Changing a minibinder against an OsmC family protein, one variant at a time

Target, an OsmC family protein from Mycobacterium kubicae (possibly one domain of it): MTELWVERTGTRRYTGHSSRGAQVLIGSEDVDGVFTPGELLKIALAACSGMSSDQPLARRLGDGYQAVVKVSGAADREQERYPLLQETLELDLSGLSEEEKDRVRLVVERAVDAVCTVGRTLKSGTEVKFEVADVG
Starting binder, a minibinder of 81 residues: GADERLARQFWDYLVALAEEFEEEYAGQGPSDDQIFDLAAAELRRGYLMNDATEESVRLFERVERILRRAYREYAREKRRQ

The two are predicted to dock like this:
Amino acid sequence: MTELWVERTGTRRYTGHSSRGAQVLIGSEDVDGVFTPGELLKIALAACSGMSSDQPLARRLGDGYQAVVKVSGAADREQERYPLLQETLELDLSGLSEEEKDRVRLVVERAVDAVCTVGRTLKSGTEVKFEVADVG
Amino acid sequence: GADERLARQFWDYLVALAEEFEEEYAGQGPSDDQIFDLAAAELRRGYLMNDATEESVRLFERVERILRRAYREYAREKRRQ
Repeated sequence: MTELWVERTGTRRYTGHSSRGAQVLIGSEDVDGVFTPGELLKIALAACSGMSSDQPLARRLGDGYQAVVKVSGAADREQERYPLLQETLELDLSGLSEEEKDRVRLVVERAVDAVCTVGRTLKSGTEVKFEVADVG
Repeated sequence: GADERLARQFWDYLVALAEEFEEEYAGQGPSDDQIFDLAAAELRRGYLMNDATEESVRLFERVERILRRAYREYAREKRRQ
């Protein structure tokens, strides 16, 4: 099972790690070259949506197709949450007929709805447990 | 139960995949089960994309059997129209 952790490297700076050797730099918005935690949440959603649709899109558009998933959503400062996250999957569909474009939109929407775990988690909410452990 | 709920979650996507494979392979006269196998394989890869475990694989295999029975009935009914 993959282990995940973040390790503090400075004031409001962390490095995320996985037992598979992945890393990500995390910090405050004013630090160049790092993601904030809220940005990583949005990036995880966008990537999951793109990956959920990858095979159907590659089959129709070719293995070298280009795609960008843009994502946005402002925090509600009174509730300290993101009440709405918006995504747009951007594709070049100019080589397809209108009927074919409609089929692409449909299969992608169904794929994301069925298998995007990150999206389904955000839409339903999830329980979070937190504790402080003294390891000294 | 949970197997039937997950089958319902996957159904619309499975049918969309099957329709794409029916169109792609129309000239070869594929059976309903051959079309289902192609659609289910793609669904499986999407479902197991994140945290695949032995338990989730077995769950998918149980759900796949439910989907196959439903697909056979659906495909039969579709041909009668």

The site lay on helices of the target, and it had two characters. One part was rich in positive charge, with R59, R60, R103, R110 and R120. The other was smaller and more neutral, with M51, S52, Q55 and P56 on one side and V107, A111, A114 and V115 on the other.

The starting binder met this surface with two helices. On its helix 1, Q9 hydrogen-bonded to R120 and to the backbone of A114, F10 and Y13 covered the small nonpolar residues, E20 paired with R59 and R60, and E23 paired with R103. On its helix 2, E42 paired with R59 and lay against Q55 and P56, R45 held Q55, and M49 sat on M51 and S52.

Every pose and every outcome here was computed, not measured at the bench. Each variant was made from the best design so far, the incumbent, and was judged against it.

1. The first variant was E20Q/Y47R. In the incumbent, the binder's E20 formed salt bridges with target R59 and R60 and packed on R60 and V107, while Y47, on helix 2, made only slight contact with V115. The flag on this variant was a possible affinity loss, predicted to be large, and the incumbent stayed. The model gave no trustworthy placement for either new side chain, so there were no new contacts to read. Glutamine has no charge to offer two arginines, which may have contributed, but the two changes were not separated.

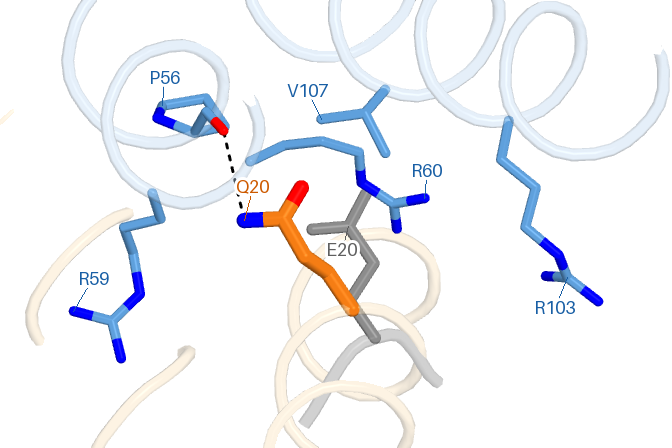
Close-up of E20Q, with the old side chain in gray, the new one in orange and target residues, including R59, R60 and V107, in blue. Only one of the repeated predictions is pictured each time, with dashes for its possible hydrogen bonds; the text goes by what most predictions agree on, which may be fewer bonds.

2. Next came E42Y, on helix 2. The binder's E42 packed on target Q55 and P56 and formed a salt bridge with R59. For E42Y against the incumbent, predicted binding gave a wide advantage to the incumbent, which was kept. The tyrosine had no reliable modelled position. A likely reason is the loss of the negative charge that had faced R59.

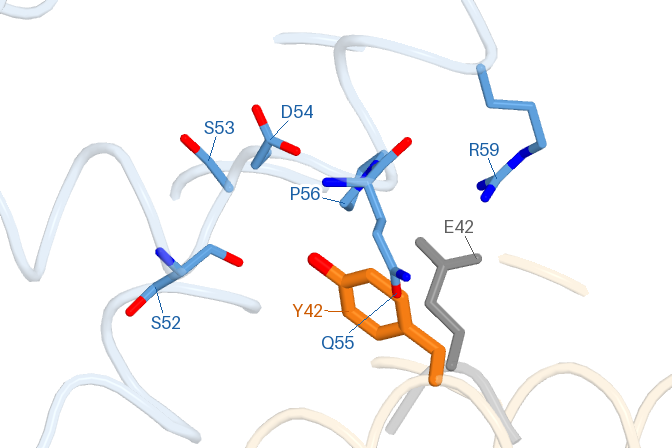
Close-up of E42Y, laid onto the earlier design's pose, near target residues Q55, P56 and R59.

3. The change here was M49I, further along helix 2, where the binder's M49 lay against target M51 and S52. Its predicted effect on the binder's hold was neither tighter nor looser, and the incumbent was not replaced. I49 still packed on M51 but no longer on S52. Both side chains are nonpolar, which probably explains why the swap mattered so little.

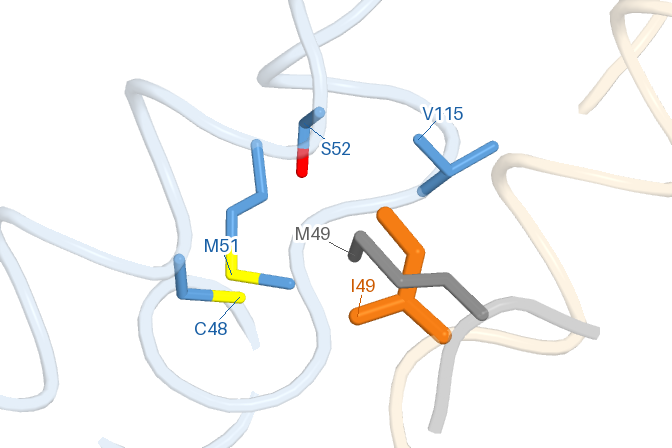
Close-up of M49I, near target residues C48, M51, S52 and V115.

4. This variant returned to position 42 with E42L, again replacing the glutamate that packed on target Q55 and P56 and paired with R59. With E42L made, binding was predicted to be much poorer, so the incumbent stayed. The leucine's position could not be modelled with confidence. Like tyrosine, leucine carries no charge for R59, and that is the simplest inference.

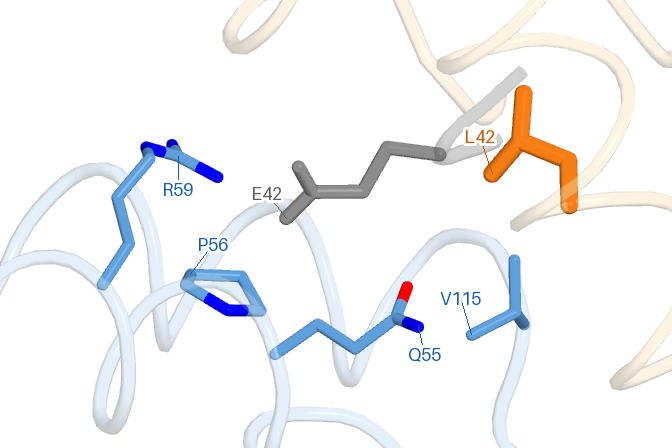
Close-up of E42L, laid onto the earlier design's pose, near target residues Q55, P56, R59 and V115.

5. The change was A16V, in the middle of helix 1. The binder's A16 just reached target V107 and R110. The flag was a possible affinity gain, a plain one by prediction, and A16V was carried forward. V16 packed on L106 and V107, and the binder's E19 gained a salt bridge with R103. The larger nonpolar side chain probably suited those two nonpolar neighbors.

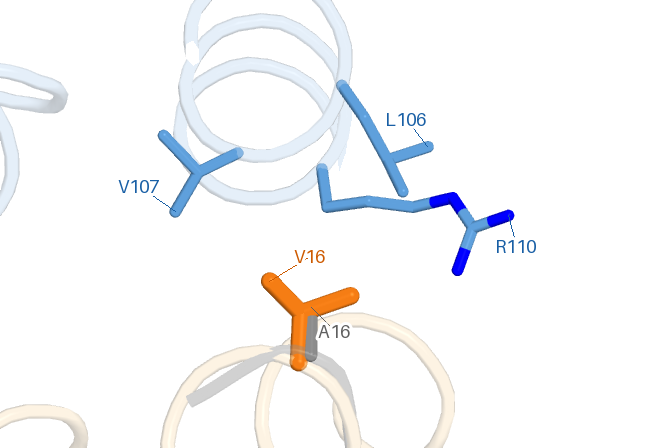
Close-up of A16V, near target residues L106, V107 and R110.

6. The change was E20D, one turn along from position 16. The binder's E20 still paired with target R59 and R60 and packed on R60 and V107. For E20D against the incumbent, predicted binding gave the advantage to the variant, which became the new incumbent. D20 formed salt bridges with R59, R60 and R103, while the packing was no longer seen. The negative charge was kept and now served three arginines, which may outweigh the lost packing.

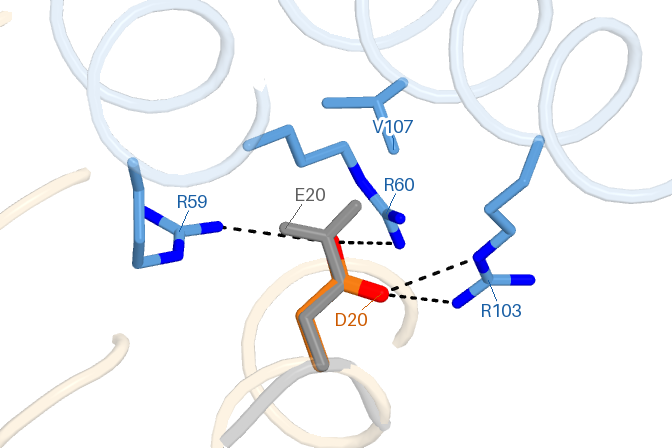
Close-up of E20D, near target residues R59, R60, R103 and V107.

7. This variant was R45S/M49I. On helix 2, the binder's R45 hydrogen-bonded to target Q55 and packed on it, and M49 lay on M51 and S52. The predicted effect on the binder's hold was tighter, and both changes were carried forward. S45 kept the hydrogen bond to Q55 without the packing, I49 packed on M51, and the binder's N50 now packed on T117. M49I alone had made no clear difference in an earlier background, so R45S may have helped, but it was never tested by itself.

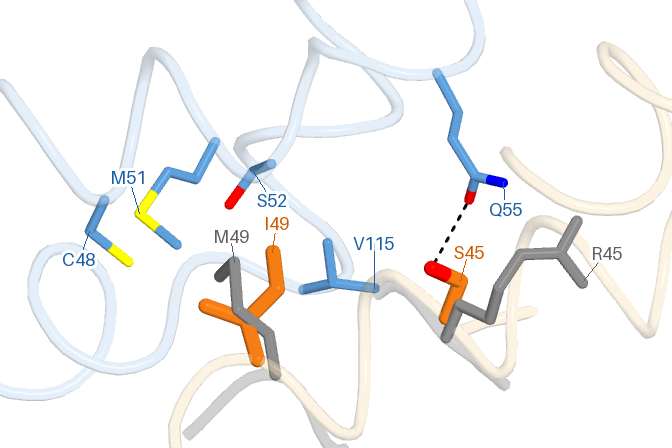
Close-up of M49I and R45S, near target residues M51, S52 and Q55.

8. Next was V16W/E42H. The binder's V16 packed on target L106 and V107, and its backbone hydrogen-bonded to R103; E42 packed on Q55 and P56 and paired with R59. With both changes made, binding was predicted to be much poorer, and the incumbent stayed. Neither new side chain could be placed with confidence. Tryptophan is far bulkier than valine, and histidine is a poor stand-in for a full negative charge; either could have done the harm.

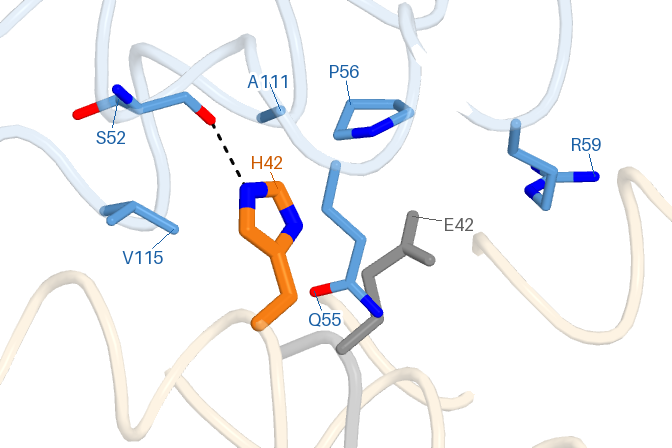
Close-up of E42H, near target residues Q55, P56, R59 and V115.

9. The variant was F21Y/E42Y. The binder's F21, on helix 1, packed on target R59, the same arginine that E42 paired with from helix 2 while packing on Q55 and P56. The flag was a possible affinity loss, large by prediction, and the incumbent was kept. Y21 still packed on R59, but Y42 touched only Q55. The binder's E24 picked up a salt bridge with R59, which evidently did not make up the difference. The missing charge at position 42 again looks the likelier cause, though F21Y cannot be cleared.

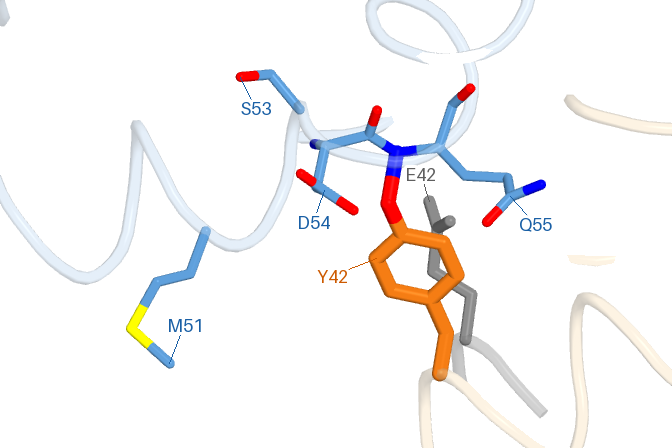
Close-up of E42Y, with the old binder laid onto the new pose, near target residues M51, S53, D54 and Q55.

10. The change was V16K, at the site on helix 1 where the binder's V16 packed on target L106 and V107 and its backbone hydrogen-bonded to R103. For V16K against the incumbent, predicted binding gave a wide advantage to the incumbent, which stayed. K16 packed on L106 and R110. E23 gained a salt bridge with R103, but E19 lost its own, and the packing of D12 on R110 and of N50 on T117 went too. Lysine probably brought an unwelcome positive charge in among arginines.

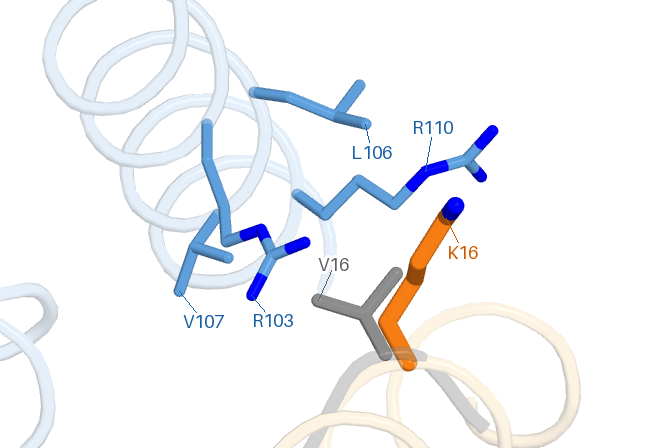
Close-up of V16K, near target residues R103, L106, V107 and R110.

11. This variant was V16A/G46F. The binder's V16 held target L106, V107 and R103 as before, and G46, on helix 2, sat close to V115 with very little contact. The predicted effect on the binder's hold was much looser, and the incumbent stayed. A16 kept the backbone hydrogen bond to R103 but not the packing. F46 packed on M51 and V115, while E42 lost P56, I49 lost M51 and N50 lost T117. The bulky phenylalanine may have disturbed its neighbors, but the two changes came together.

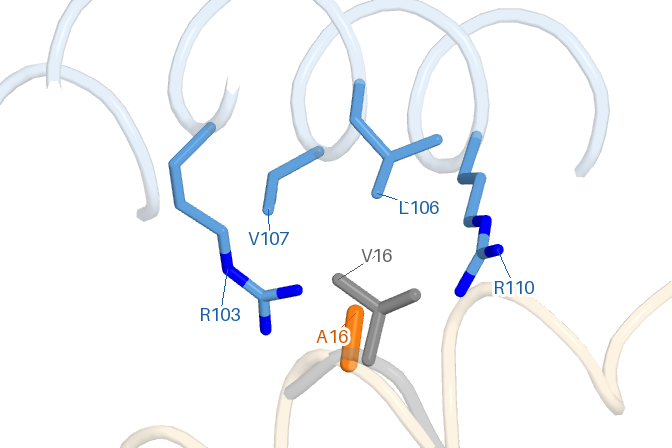
Close-up of V16A, near target residues R103, L106, V107 and R110.

12. The variant was F21Y/E42L. The binder's F21 packed on target R59, and E42 paired with R59 and packed on Q55 and P56. With both made, binding was predicted to be much poorer, so nothing was carried forward. The model could not settle either side chain. E42L had done badly alone, so the lost charge is a reasonable suspect; the share of F21Y stays unknown.

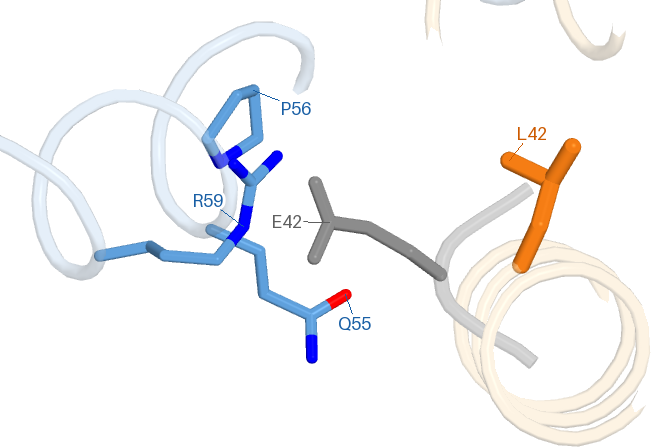
Close-up of E42L, laid onto the earlier design's pose, near target residues Q55, P56 and R59.

13. The change was E22A, on helix 1, where the binder's E22 had no lasting contact with the target. The flag was a possible no-op for affinity, by prediction, and the incumbent was retained. A22 made no lasting contact either. The binder's D20 lost its salt bridge with R59, and the contacts do not explain why that carried no visible cost.

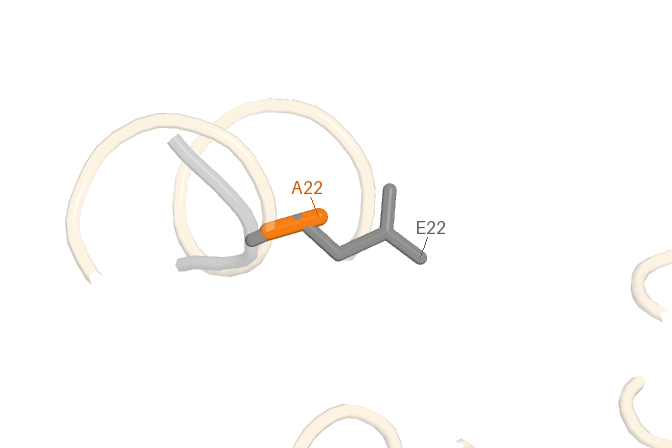
Close-up of E22A, where no target residue is close enough to be drawn.

14. The change was G46L, where the binder's glycine only grazed target V115. For G46L against the incumbent, predicted binding gave a wide advantage to the incumbent, which stayed. L46 packed on S52, Q55 and V115, and Q9 gained packing on A114. Against that, D20 lost its salt bridge with R59, E42 lost P56 and N50 lost T117. The added bulk probably cost more around it than it earned itself.

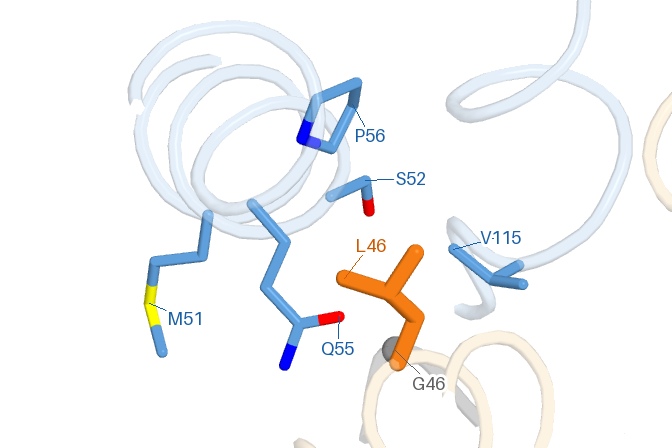
Close-up of G46L, near target residues M51, S52, Q55, P56 and V115.

15. This variant was F10M/G46I. The binder's F10, on helix 1, packed on target A114, and G46 lay near V115. The predicted effect on the binder's hold was much looser, and the incumbent stayed. M10 hardly met A114, while I46 packed on S52 and V115. Q9 gained A114 and V16 gained R110, but E42 lost P56 and N50 lost T117. Bulk at position 46 may again be to blame, with the part played by F10M unresolved.

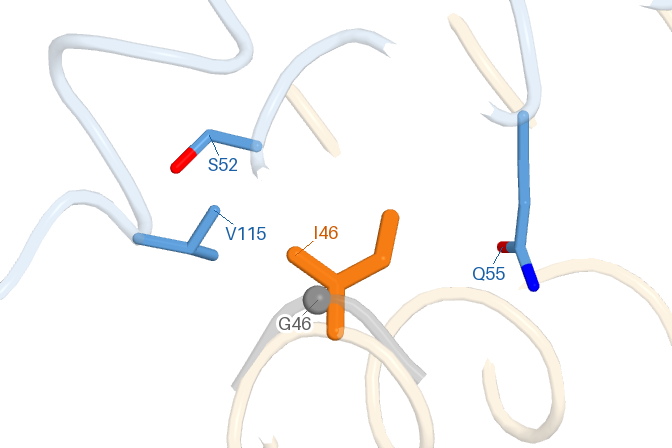
Close-up of G46I, near target residues S52, Q55 and V115.

16. The variant was E42Q/L43I. The binder's E42 made its usual contacts with target Q55, P56 and R59, and L43 beside it only brushed V115. With both made, binding was predicted to be much poorer, and the incumbent was kept. Neither side chain had a dependable position. Glutamine is close to glutamate in size but uncharged, so the lost charge is again the likely culprit, though L43I was not tested alone.

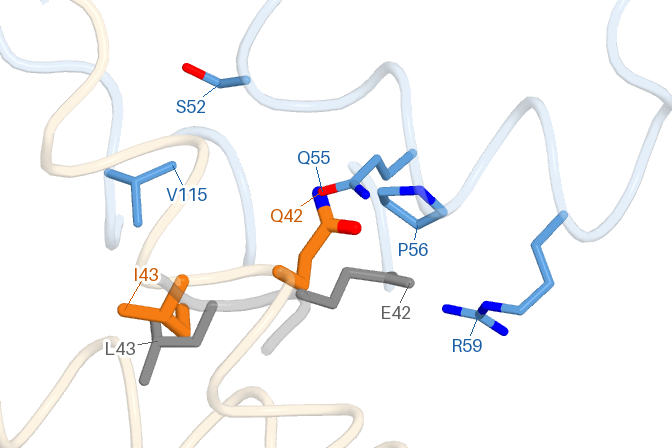
Close-up of E42Q and L43I, laid onto the earlier design's pose, near target residues Q55, P56, R59 and V115.

17. The change was Y47K, on helix 2, where the binder's Y47 had only a marginal contact with target V115. The flag was a possible affinity loss, large by prediction, and the incumbent stayed. K47 could not be placed reliably. So slight a contact does not explain so large an effect; trading an aromatic ring for a positive charge may matter in ways the contacts do not show.

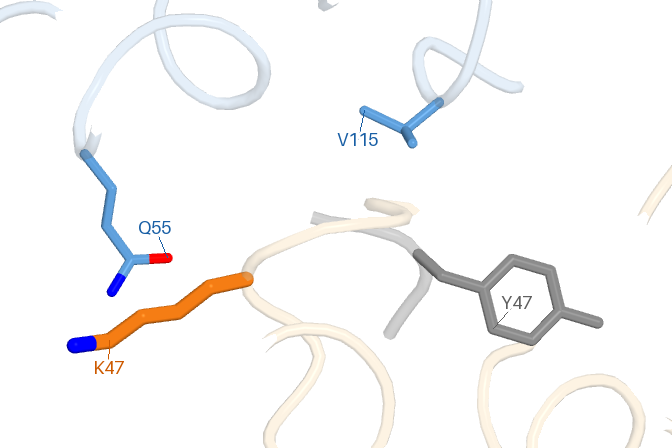
Close-up of Y47K, laid onto the earlier design's pose, near target residues Q55 and V115.

18. The variant was F10Y/I49D. The binder's F10 packed on target A114, and I49 packed on M51. For the pair against the incumbent, predicted binding gave a wide advantage to the incumbent, which stayed. Y10 packed on A114 and V115, and N50 gained a hydrogen bond to T117, but D49 had no lasting contact. A charged aspartate is a poor replacement for a nonpolar residue against M51, which may be the reason, though the changes were paired.

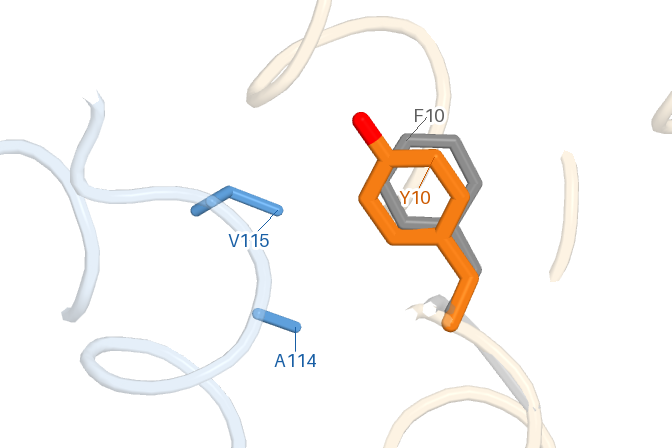
Close-up of F10Y, near target residues A114 and V115.

The best design overall was therefore the incumbent carrying A16V, E20D, R45S and M49I, predicted to bind far better than the start.

Final binder: GADERLARQFWDYLVVLAEDFEEEYAGQGPSDDQIFDLAAAELRSGYLINDATEESVRLFERVERILRRAYREYAREKRRQ

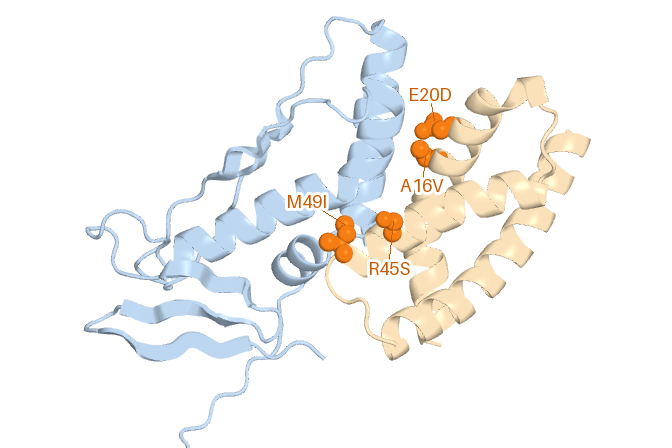
The whole final complex, with the target in pale blue, the binder in pale orange and the side chains that differ from the start as orange spheres.

What does this target want from a binder? Above all, the predictions favor negative charge facing its arginines. At position 42, glutamate was best every time: tyrosine and leucine each failed alone, and histidine and glutamine failed in pairs. At position 20, an acid is favored, with aspartate ahead of glutamate; glutamine was tried only alongside another change.

Position 16 favors a modest nonpolar side chain against L106 and V107. Valine beat alanine, and lysine alone was much worse; tryptophan was tried only in a pair. Position 49 accepts methionine or isoleucine against M51, while aspartate looks doubtful. Serine at 45 can keep the hydrogen bond to Q55, though its credit is shared with M49I.

Position 46 favors glycine. Leucine failed there alone, and phenylalanine and isoleucine failed in pairs, even though all three made new contacts, so more contact is not always better. Tyrosine at 47 is worth keeping despite its faint contact. Position 22 seems tolerant. F10 and F21 were changed only in company, so their own preferences remain open, and Q9, D12, Y13 and E19 make contacts but were never varied.

The things to avoid, then, are removing the charge at 42, adding positive charge at 16 and crowding position 46.